Changes to a minibinder against the UPF0125 protein WM2015_1838

The starting design was a 76-residue minibinder that met its target with two strands and two helices. The target was the UPF0125 protein WM2015_1838 from Gammaproteobacteria. All structures and binding effects described here were computed, not measured.

Target sequence: MVADSSYIAVEVVAGSAEAQQLVSLKLPAGATVAEAVALARLDERLPELGLDPECVGIFGKRCRPEQMLSDGDRVELYRPLRADPKVVRRELAELAKAQKAAEKKGPASDQGS

Starting binder: SRVRELLREFAEAVVELARSRGFEPEGPPRVGEYVFLILFRASDGRRALFQLLMEPSPRVERDLREYIRFARELAQ

Structure prediction before any mutation:
């Protein structure tokens, strides 16, 4: 809601099949995609993904980092994964394995500690 | 065009693979000639993101057919 006159609510997302983060932010009205990306710090939280702060989009549409945000936008920060057969095979296999990891034996919390 | 049809078919194949593993798309898949991206969510709340940067190429149709084949093989 921008009912507070000066703030908008946005989300920033990045990740892979195994490691993803979604960060909710309240930003001043007029904030840009680049500002949201910088504040979310997903490049620091997910350093192994090699995120590119200039390779961004909103709801799956590529955009410039200078684009102004609207309330409710979900900013996507893309991995630099250029499609070729080896990359695509790996990424599809990772997607297939993410479910397998979630289905391993029992809830981890039941193992006790 | 043929590329657009193949991109749609690839997105469907990726969604089918994800569904076979307990994931559902979270929001509409967005498929362009540059960015291919689908966000998924499992019933336990875990998320997965499938994303590629696609570049214009004379081999793009052949590559997409190969990607569709890989996705279908994994979904078996």
């Amino acid at each position: 809601m921008v009912a507070d006159s000066s703030y908008i609510a946005v989300e920033v997302v990045a990740g892979s099949a195994e490691a993803q983060q979604l960060v909710s932010l309240k930003l001043p009205a007029g904030a840009t995609v680049a500002e949201a990306v910088a504040l979310a710090r997903l490049d620091e939280r997910l350093p192994e993904l090699g995120l590119d702060p200039e390779c961004v989009g909103i709801f799956g549409k590529r955009c410039r980092p200078e684009q102004m945000l609207s309330d409710g936008d979900r900013v996507e920060l893309y991995r630099p994964l250029r499609a070729d057969p080896k990359v695509v095979r790996r990424e599809l296999a990772e997607l297939a394995k993410a479910q397998k990891a979630a289905e391993k034996k029992g809830p981890a919390s039941d193992q006790g500690s | 065009s043929r590329v657009r049809e193949l991109l749609r078919e690839f997105a469907e194949a990726v969604v089918e693979l994800a569904r076979s593993r307990g994931f559902e798309p979270e929001g509409p898949p967005r498929v362009g000639e540059y960015v291919f991206l689908i966000l998924f969510r499992a019933s336990d709340g875990r998320r997965a993101l499938f994303q590629l940067l696609m570049e214009p190429s004379p081999r793009v149709e052949r590559d997409l057919r190969e990607y569709i084949r890989f996705a279908r093989e994994l979904a078996q």

The binder's second strand formed the middle of the interface, pairing its backbone with target S16 through L49 and with target L81 and A83 through L53. Its first strand laid V35 and L37 against target Y78. Both binder helices leaned on the target helix that begins at P85, with L17, F70, A71 and L74 gathered around target L92. Each mutant was compared with the parent sequence, meaning the best design up to that point.

The predicted outcome of L53V for engagement of the target was essentially no change. On the second strand, leucine had touched target C55, P80 and L81 and made the backbone hydrogen bonds to L81 and A83. The shorter valine kept none of these and rested on target Y78. New contacts elsewhere, including binder F10 with target V88, may have compensated. The parent sequence was kept.

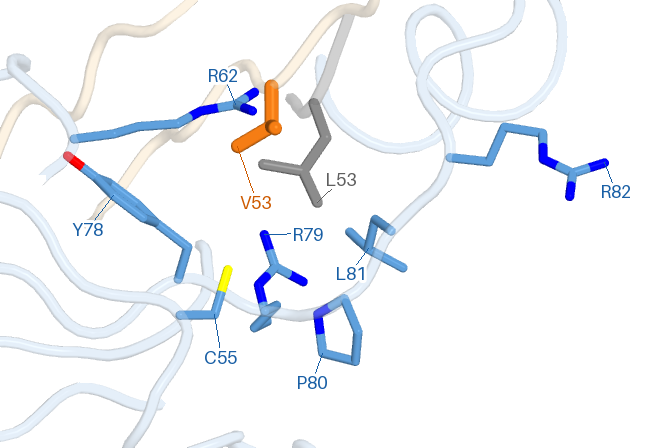
L53V near target C55, Y78, P80 and L81, with the old side chain gray, the new one orange and target residues blue. Only one of the repeated predictions is pictured each time, with dashes for its possible hydrogen bonds; the text goes by what most predictions agree on, which may be fewer bonds.

The mutant carrying F23G was predicted to outperform the parent sequence in binding. The loop phenylalanine had lain against target A98 and Q99, whereas glycine only grazed Q99, and binder F70 gained a contact with target P85. Removing a bulky ring may have let the binder settle better along the target helix. F23G was carried forward.

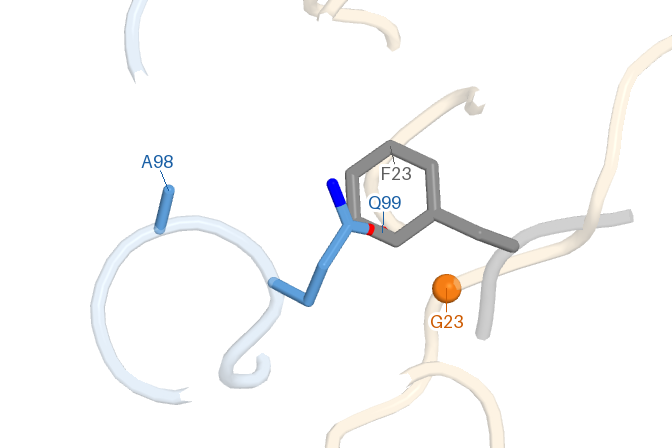
F23G beside target A98 and Q99.

With A48W introduced, the computed verdict for binding was severe impairment. The second-strand alanine had sat against target A17. Tryptophan reached target Q20 and A98 instead, and neighbouring binder L49 lost its backbone hydrogen bond to target S16. The large ring probably pushed the paired backbones apart, and the change was dropped.

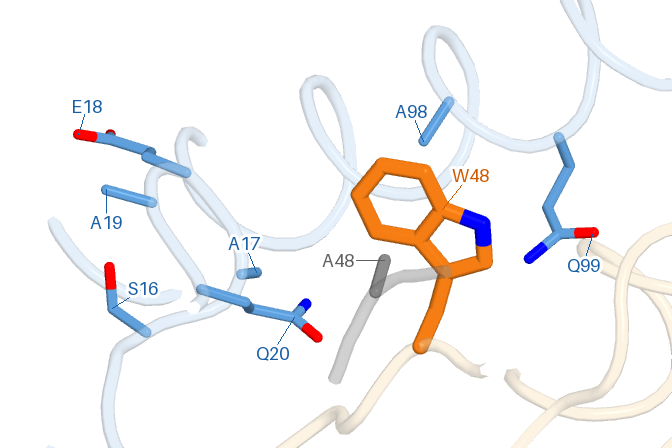
A48W among target S16, A17, Q20 and A98.

The binder bearing R30N was predicted to stick to the target less well than the parent sequence. This loop arginine had rested on target F59, while asparagine only brushed F59 and G60, presumably because it was too short to lie along that target loop. Arginine stayed.

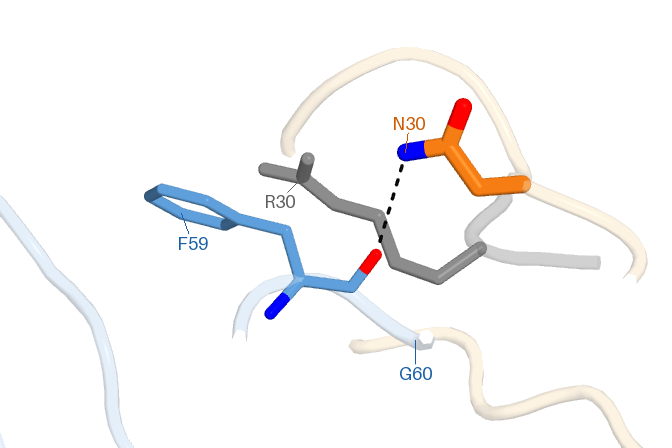
R30N next to target F59 and G60.

Predicted binding after D44E was much weaker. The loop aspartate had touched target A102, and glutamate, with the same charge and one more carbon, scarcely did. So small a difference in contact did not explain the size of the loss. The change was discarded.

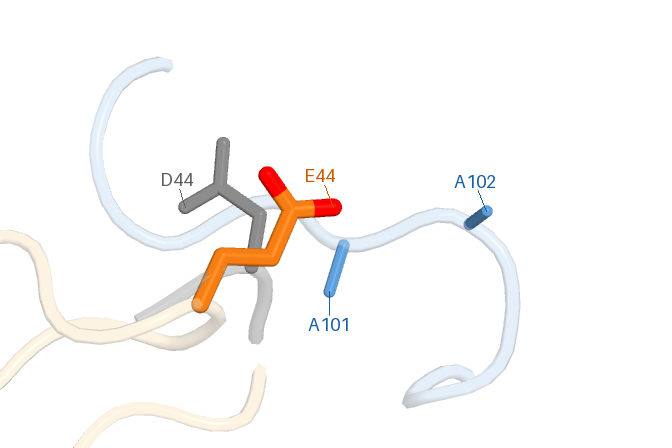
D44E near target A101 and A102.

The outcome of Y67L was a large predicted loss. From the second helix, tyrosine had covered target A83, D84, P85 and V88 and hydrogen-bonded to the D84 backbone. The leucine mutant could not be placed on the target with confidence, so its contacts were unknown. Leucine lacks both the flat ring and the hydroxyl, which likely suited the start of the target helix. Tyrosine was retained.

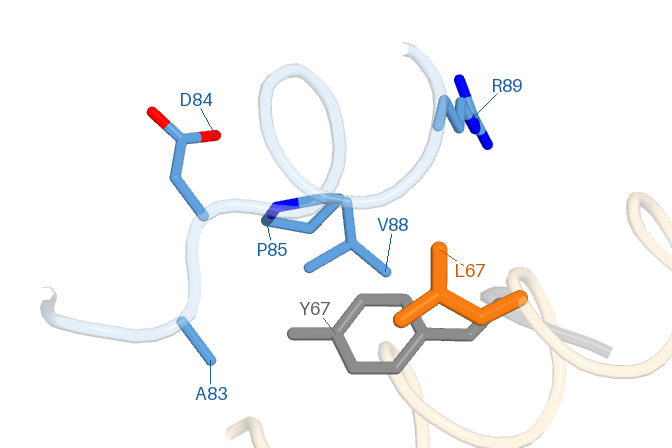
Y67L by target A83, D84, P85 and V88.

The mutant carrying R47I fell far short of the parent sequence in modelled binding and was set aside. The second-strand arginine had lain against target Q20. Isoleucine made a backbone hydrogen bond to Q20, but binder L49 lost its contact with target G15 and its backbone bonds to S16 and A17. Replacing the long, flexible, polar side chain seemed to disturb the nearby pairing.

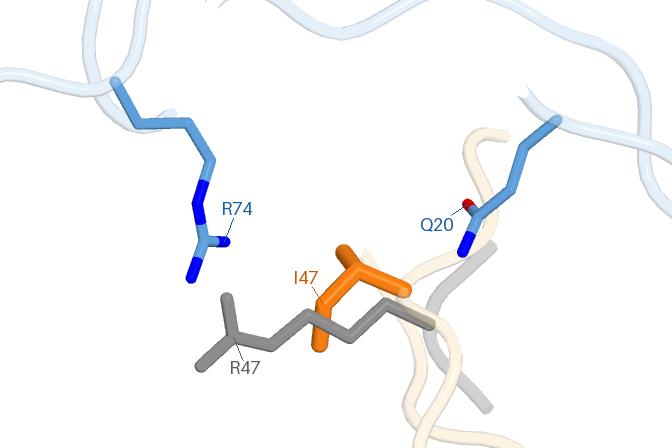
R47I near target Q20 and R74, with the old binder superimposed on the new pose.

Once G27P was introduced, the predicted verdict was improvement. The loop glycine had made no lasting contact, and proline only skimmed target R74. Around it, however, binder E26 gained a backbone hydrogen bond to R74, and binder G32 paired with the backbone of target G60. An approach between the like charges of binder R69 and target R89 also disappeared. Proline restricts the backbone and may have held the loop in a useful shape. The parent sequence became F23G+G27P.

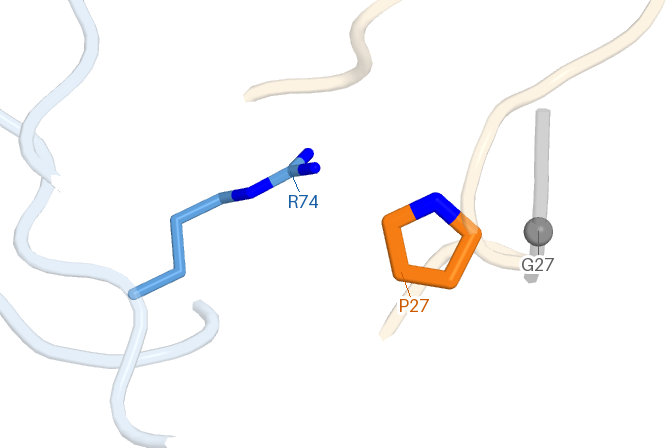
G27P beside target R74.

The binder bearing D44S was expected to hold the target about as well as the parent sequence, and was not adopted. Serine gave up the loop's contact with target A102, while backbone hydrogen bonds shifted elsewhere. Neither that contact nor the negative charge appeared essential, which left the earlier result with glutamate unexplained.

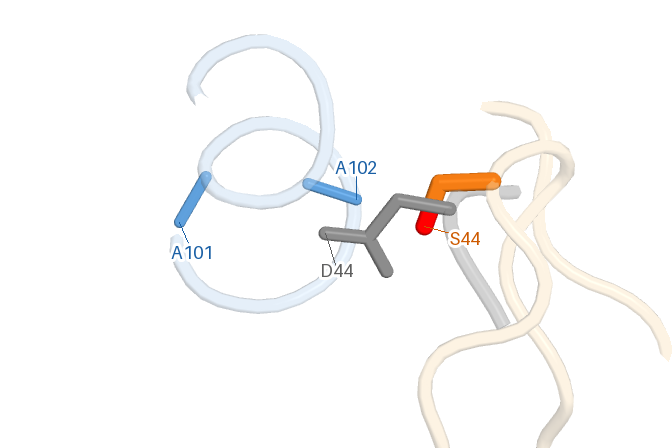
D44S near target A101 and A102.

Computed binding after L37F was stronger. On the first strand, leucine had touched target E76 and Y78, and phenylalanine kept both and added V13. Binder R30 gained a hydrogen bond to the target F59 backbone, and R30 and E33 reached target K61, although binder F10 lost target V88 and L92. The broader ring probably covered this face of the target's strands more fully. L37F joined the parent sequence.

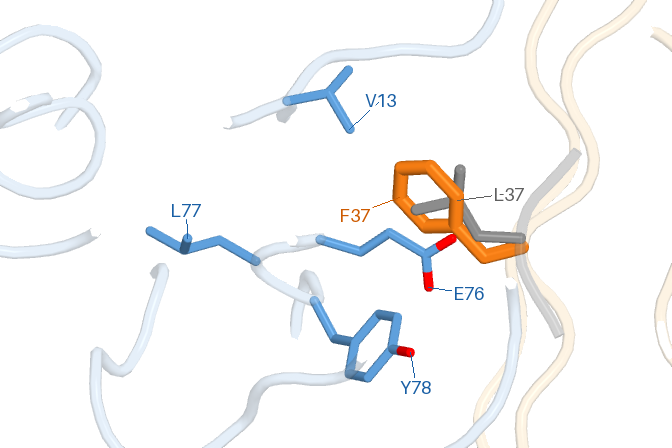
L37F against target V13, E76 and Y78.

For engagement of the target, the predicted outcome of Y67F was a loss. Phenylalanine touched the same target residues as tyrosine, A83, D84, P85 and V88, though binder L53 slipped off target P80. The smaller penalty than with leucine suggested that the ring did much of the work. The hydroxyl seemed to help too, although its bond to target D84 was not evident in this parent sequence. Tyrosine stayed.

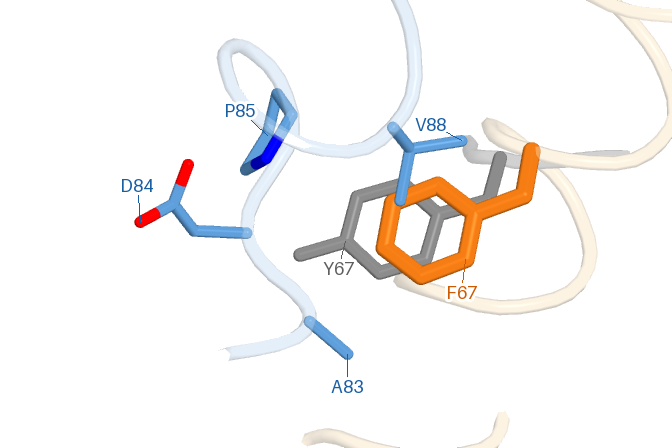
Y67F against target A83, D84, P85 and V88.

The Q51P mutant was predicted to underperform the parent sequence by a wide margin. In the middle of the second strand, glutamine had hydrogen-bonded to the backbones of target G15 and R79 and rested against R79 and L81. Proline touched only target E91. It cannot donate hydrogen bonds and fits poorly in a strand, so it likely broke the link between those two target segments. The change was dropped.

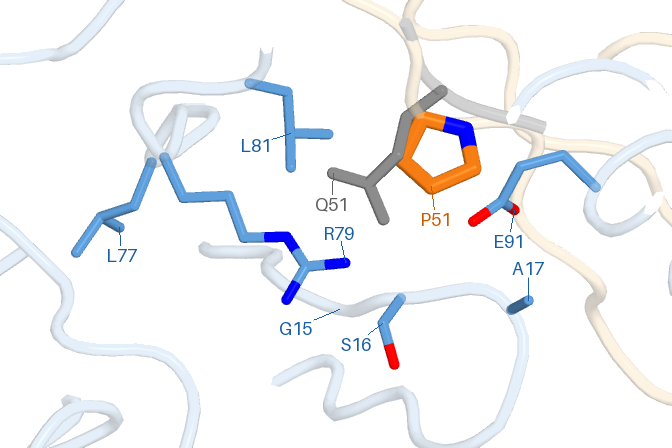
Q51P among target G15, R79, L81 and E91.

With L53F in place, the modelled verdict was marked impairment, and leucine was kept. Phenylalanine preserved the backbone bonds to target L81 and A83 and the contact with Y78, but traded side-chain contacts with P80 and L81 for C55 and R62. A new salt bridge from binder E55 to target R82 did not make up the difference. Since valine had been tolerated, the ring was probably too bulky here.

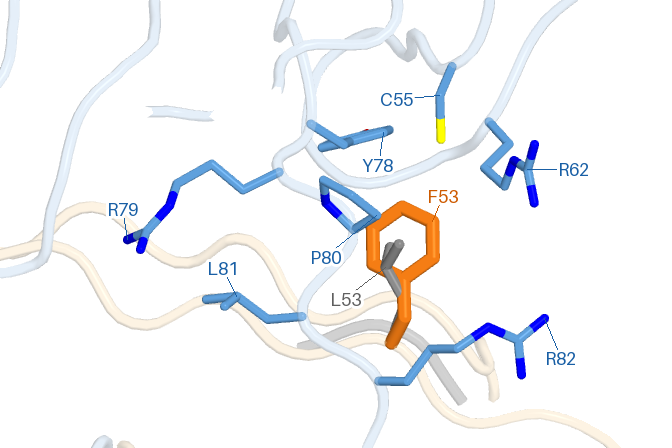
L53F among target C55, R62, Y78, P80 and L81.

The binder bearing E73D was predicted to stick about as well as the parent sequence, which remained unchanged. The second-helix glutamate had only grazed target R89, and the shorter aspartate made no persistent contact, so there was apparently little to lose.

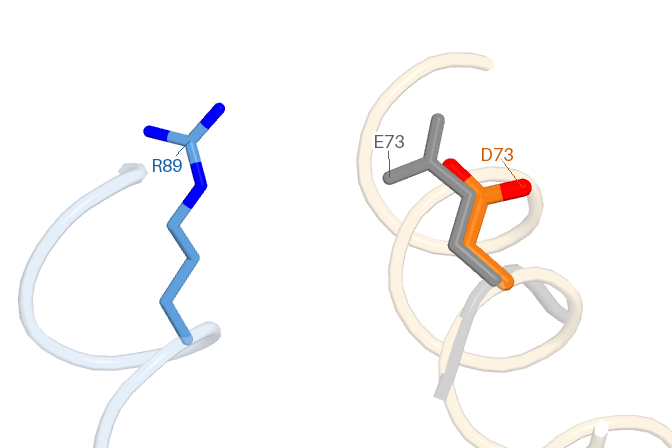
E73D near target R89.

Binding after L53P was predicted to be far weaker. Proline left target Y78 and P80, sat against L81, R82, A83 and V88, and lost both backbone bonds. Valine had lost those bonds without penalty in an earlier parent sequence, so distortion of the strand by proline was the likelier cause. The change was discarded.

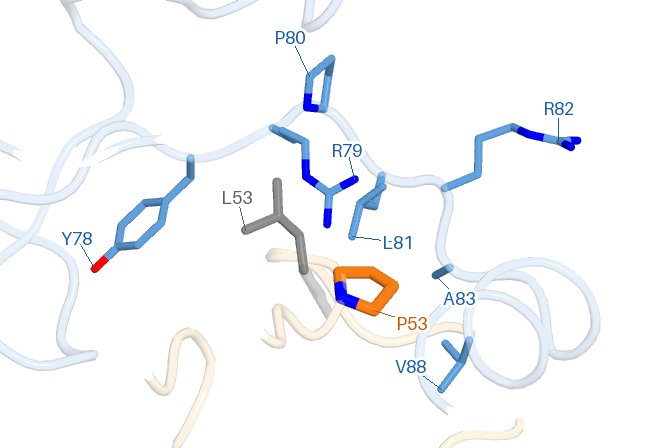
L53P among target Y78, P80, L81, R82, A83 and V88.

The computed outcome of R47Y was a heavy loss. In this parent sequence, arginine lay near the like-charged target R74. Tyrosine removed that charge but made only glancing contact with target A17 and Q20, and binder R30 lost its bond to target F59. As with isoleucine, a stiffer, more hydrophobic residue seemed unwelcome, though the contacts did not show why arginine was so favored. It was retained.

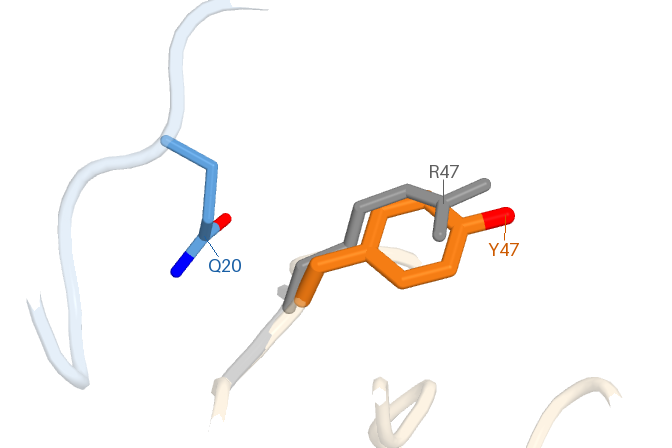
R47Y beside target Q20.

The mutant carrying L52M roughly matched the parent sequence in predicted binding and was not carried forward. The second-strand leucine had touched target A83 and V88, and methionine added L81, V87 and E91. The extra reach brought no benefit, perhaps because a more flexible side chain costs more to hold in place.

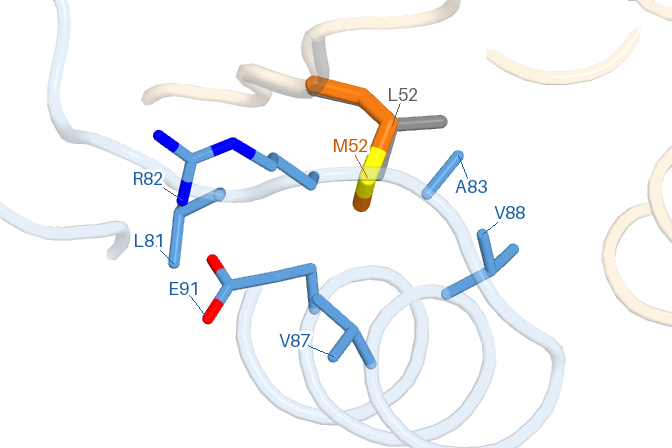
L52M among target L81, A83, V87, V88 and E91.

When F40P was introduced, the predicted verdict was severe impairment, and no reliable bound arrangement emerged. The first-strand phenylalanine had rested on target L95. Proline removed that hydrophobic ring and may also have disrupted the binder's own sheet, two effects this mutant could not separate. Phenylalanine stayed.

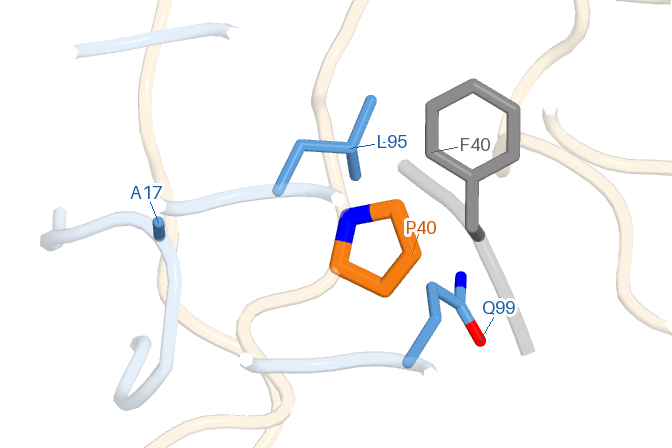
F40P near target A17, L95 and Q99, with the mutant superimposed on the earlier design's pose.

The best design overall was F23G+G27P+L37F. It was predicted to bind far better than the starting design, and its interface was modelled with confidence.

Final binder: SRVRELLREFAEAVVELARSRGGEPEPPPRVGEYVFFILFRASDGRRALFQLLMEPSPRVERDLREYIRFARELAQ

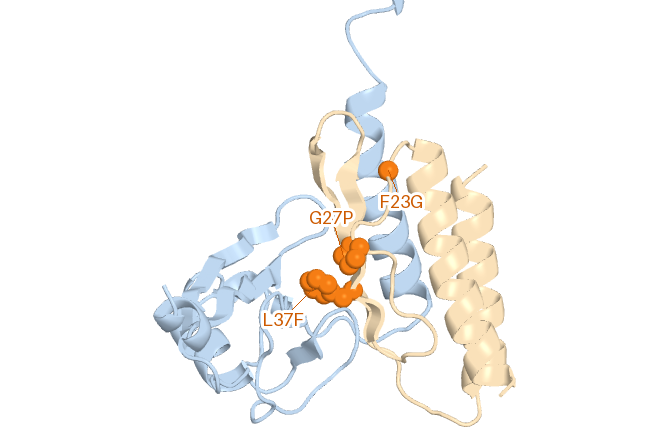
The whole final complex, with the target pale blue, the binder pale orange and the side chains that differ from the start as orange spheres.

For this target, the predictions favored a binder whose second strand ran undistorted between target G15 to A17 and R79 to A83. On that strand they favored arginine at 47, a small residue at 48, hydrogen-bonding glutamine at 51, leucine or methionine at 52, and leucine or valine at 53. They also favored binder F37 over target V13, E76 and Y78, F40 against target L95, and Y67 at the start of the target helix. Binder L17, F50, A71 and L74 supplied hydrophobic cover for target L92, though none was varied. In the binder's loops, the preferred residues were glycine at 23, proline at 27 and a long arginine at 30 reaching target F59 to K61.

The predictions argued against proline at binder strand positions 40, 51 and 53, bulky rings at 48 and 53, isoleucine or tyrosine at 47, glutamate at 44, and giving up the tyrosine at 67. Extra contacts alone did not guarantee better predicted binding, and two of the three retained changes were in loop positions that ended up hardly touching the target.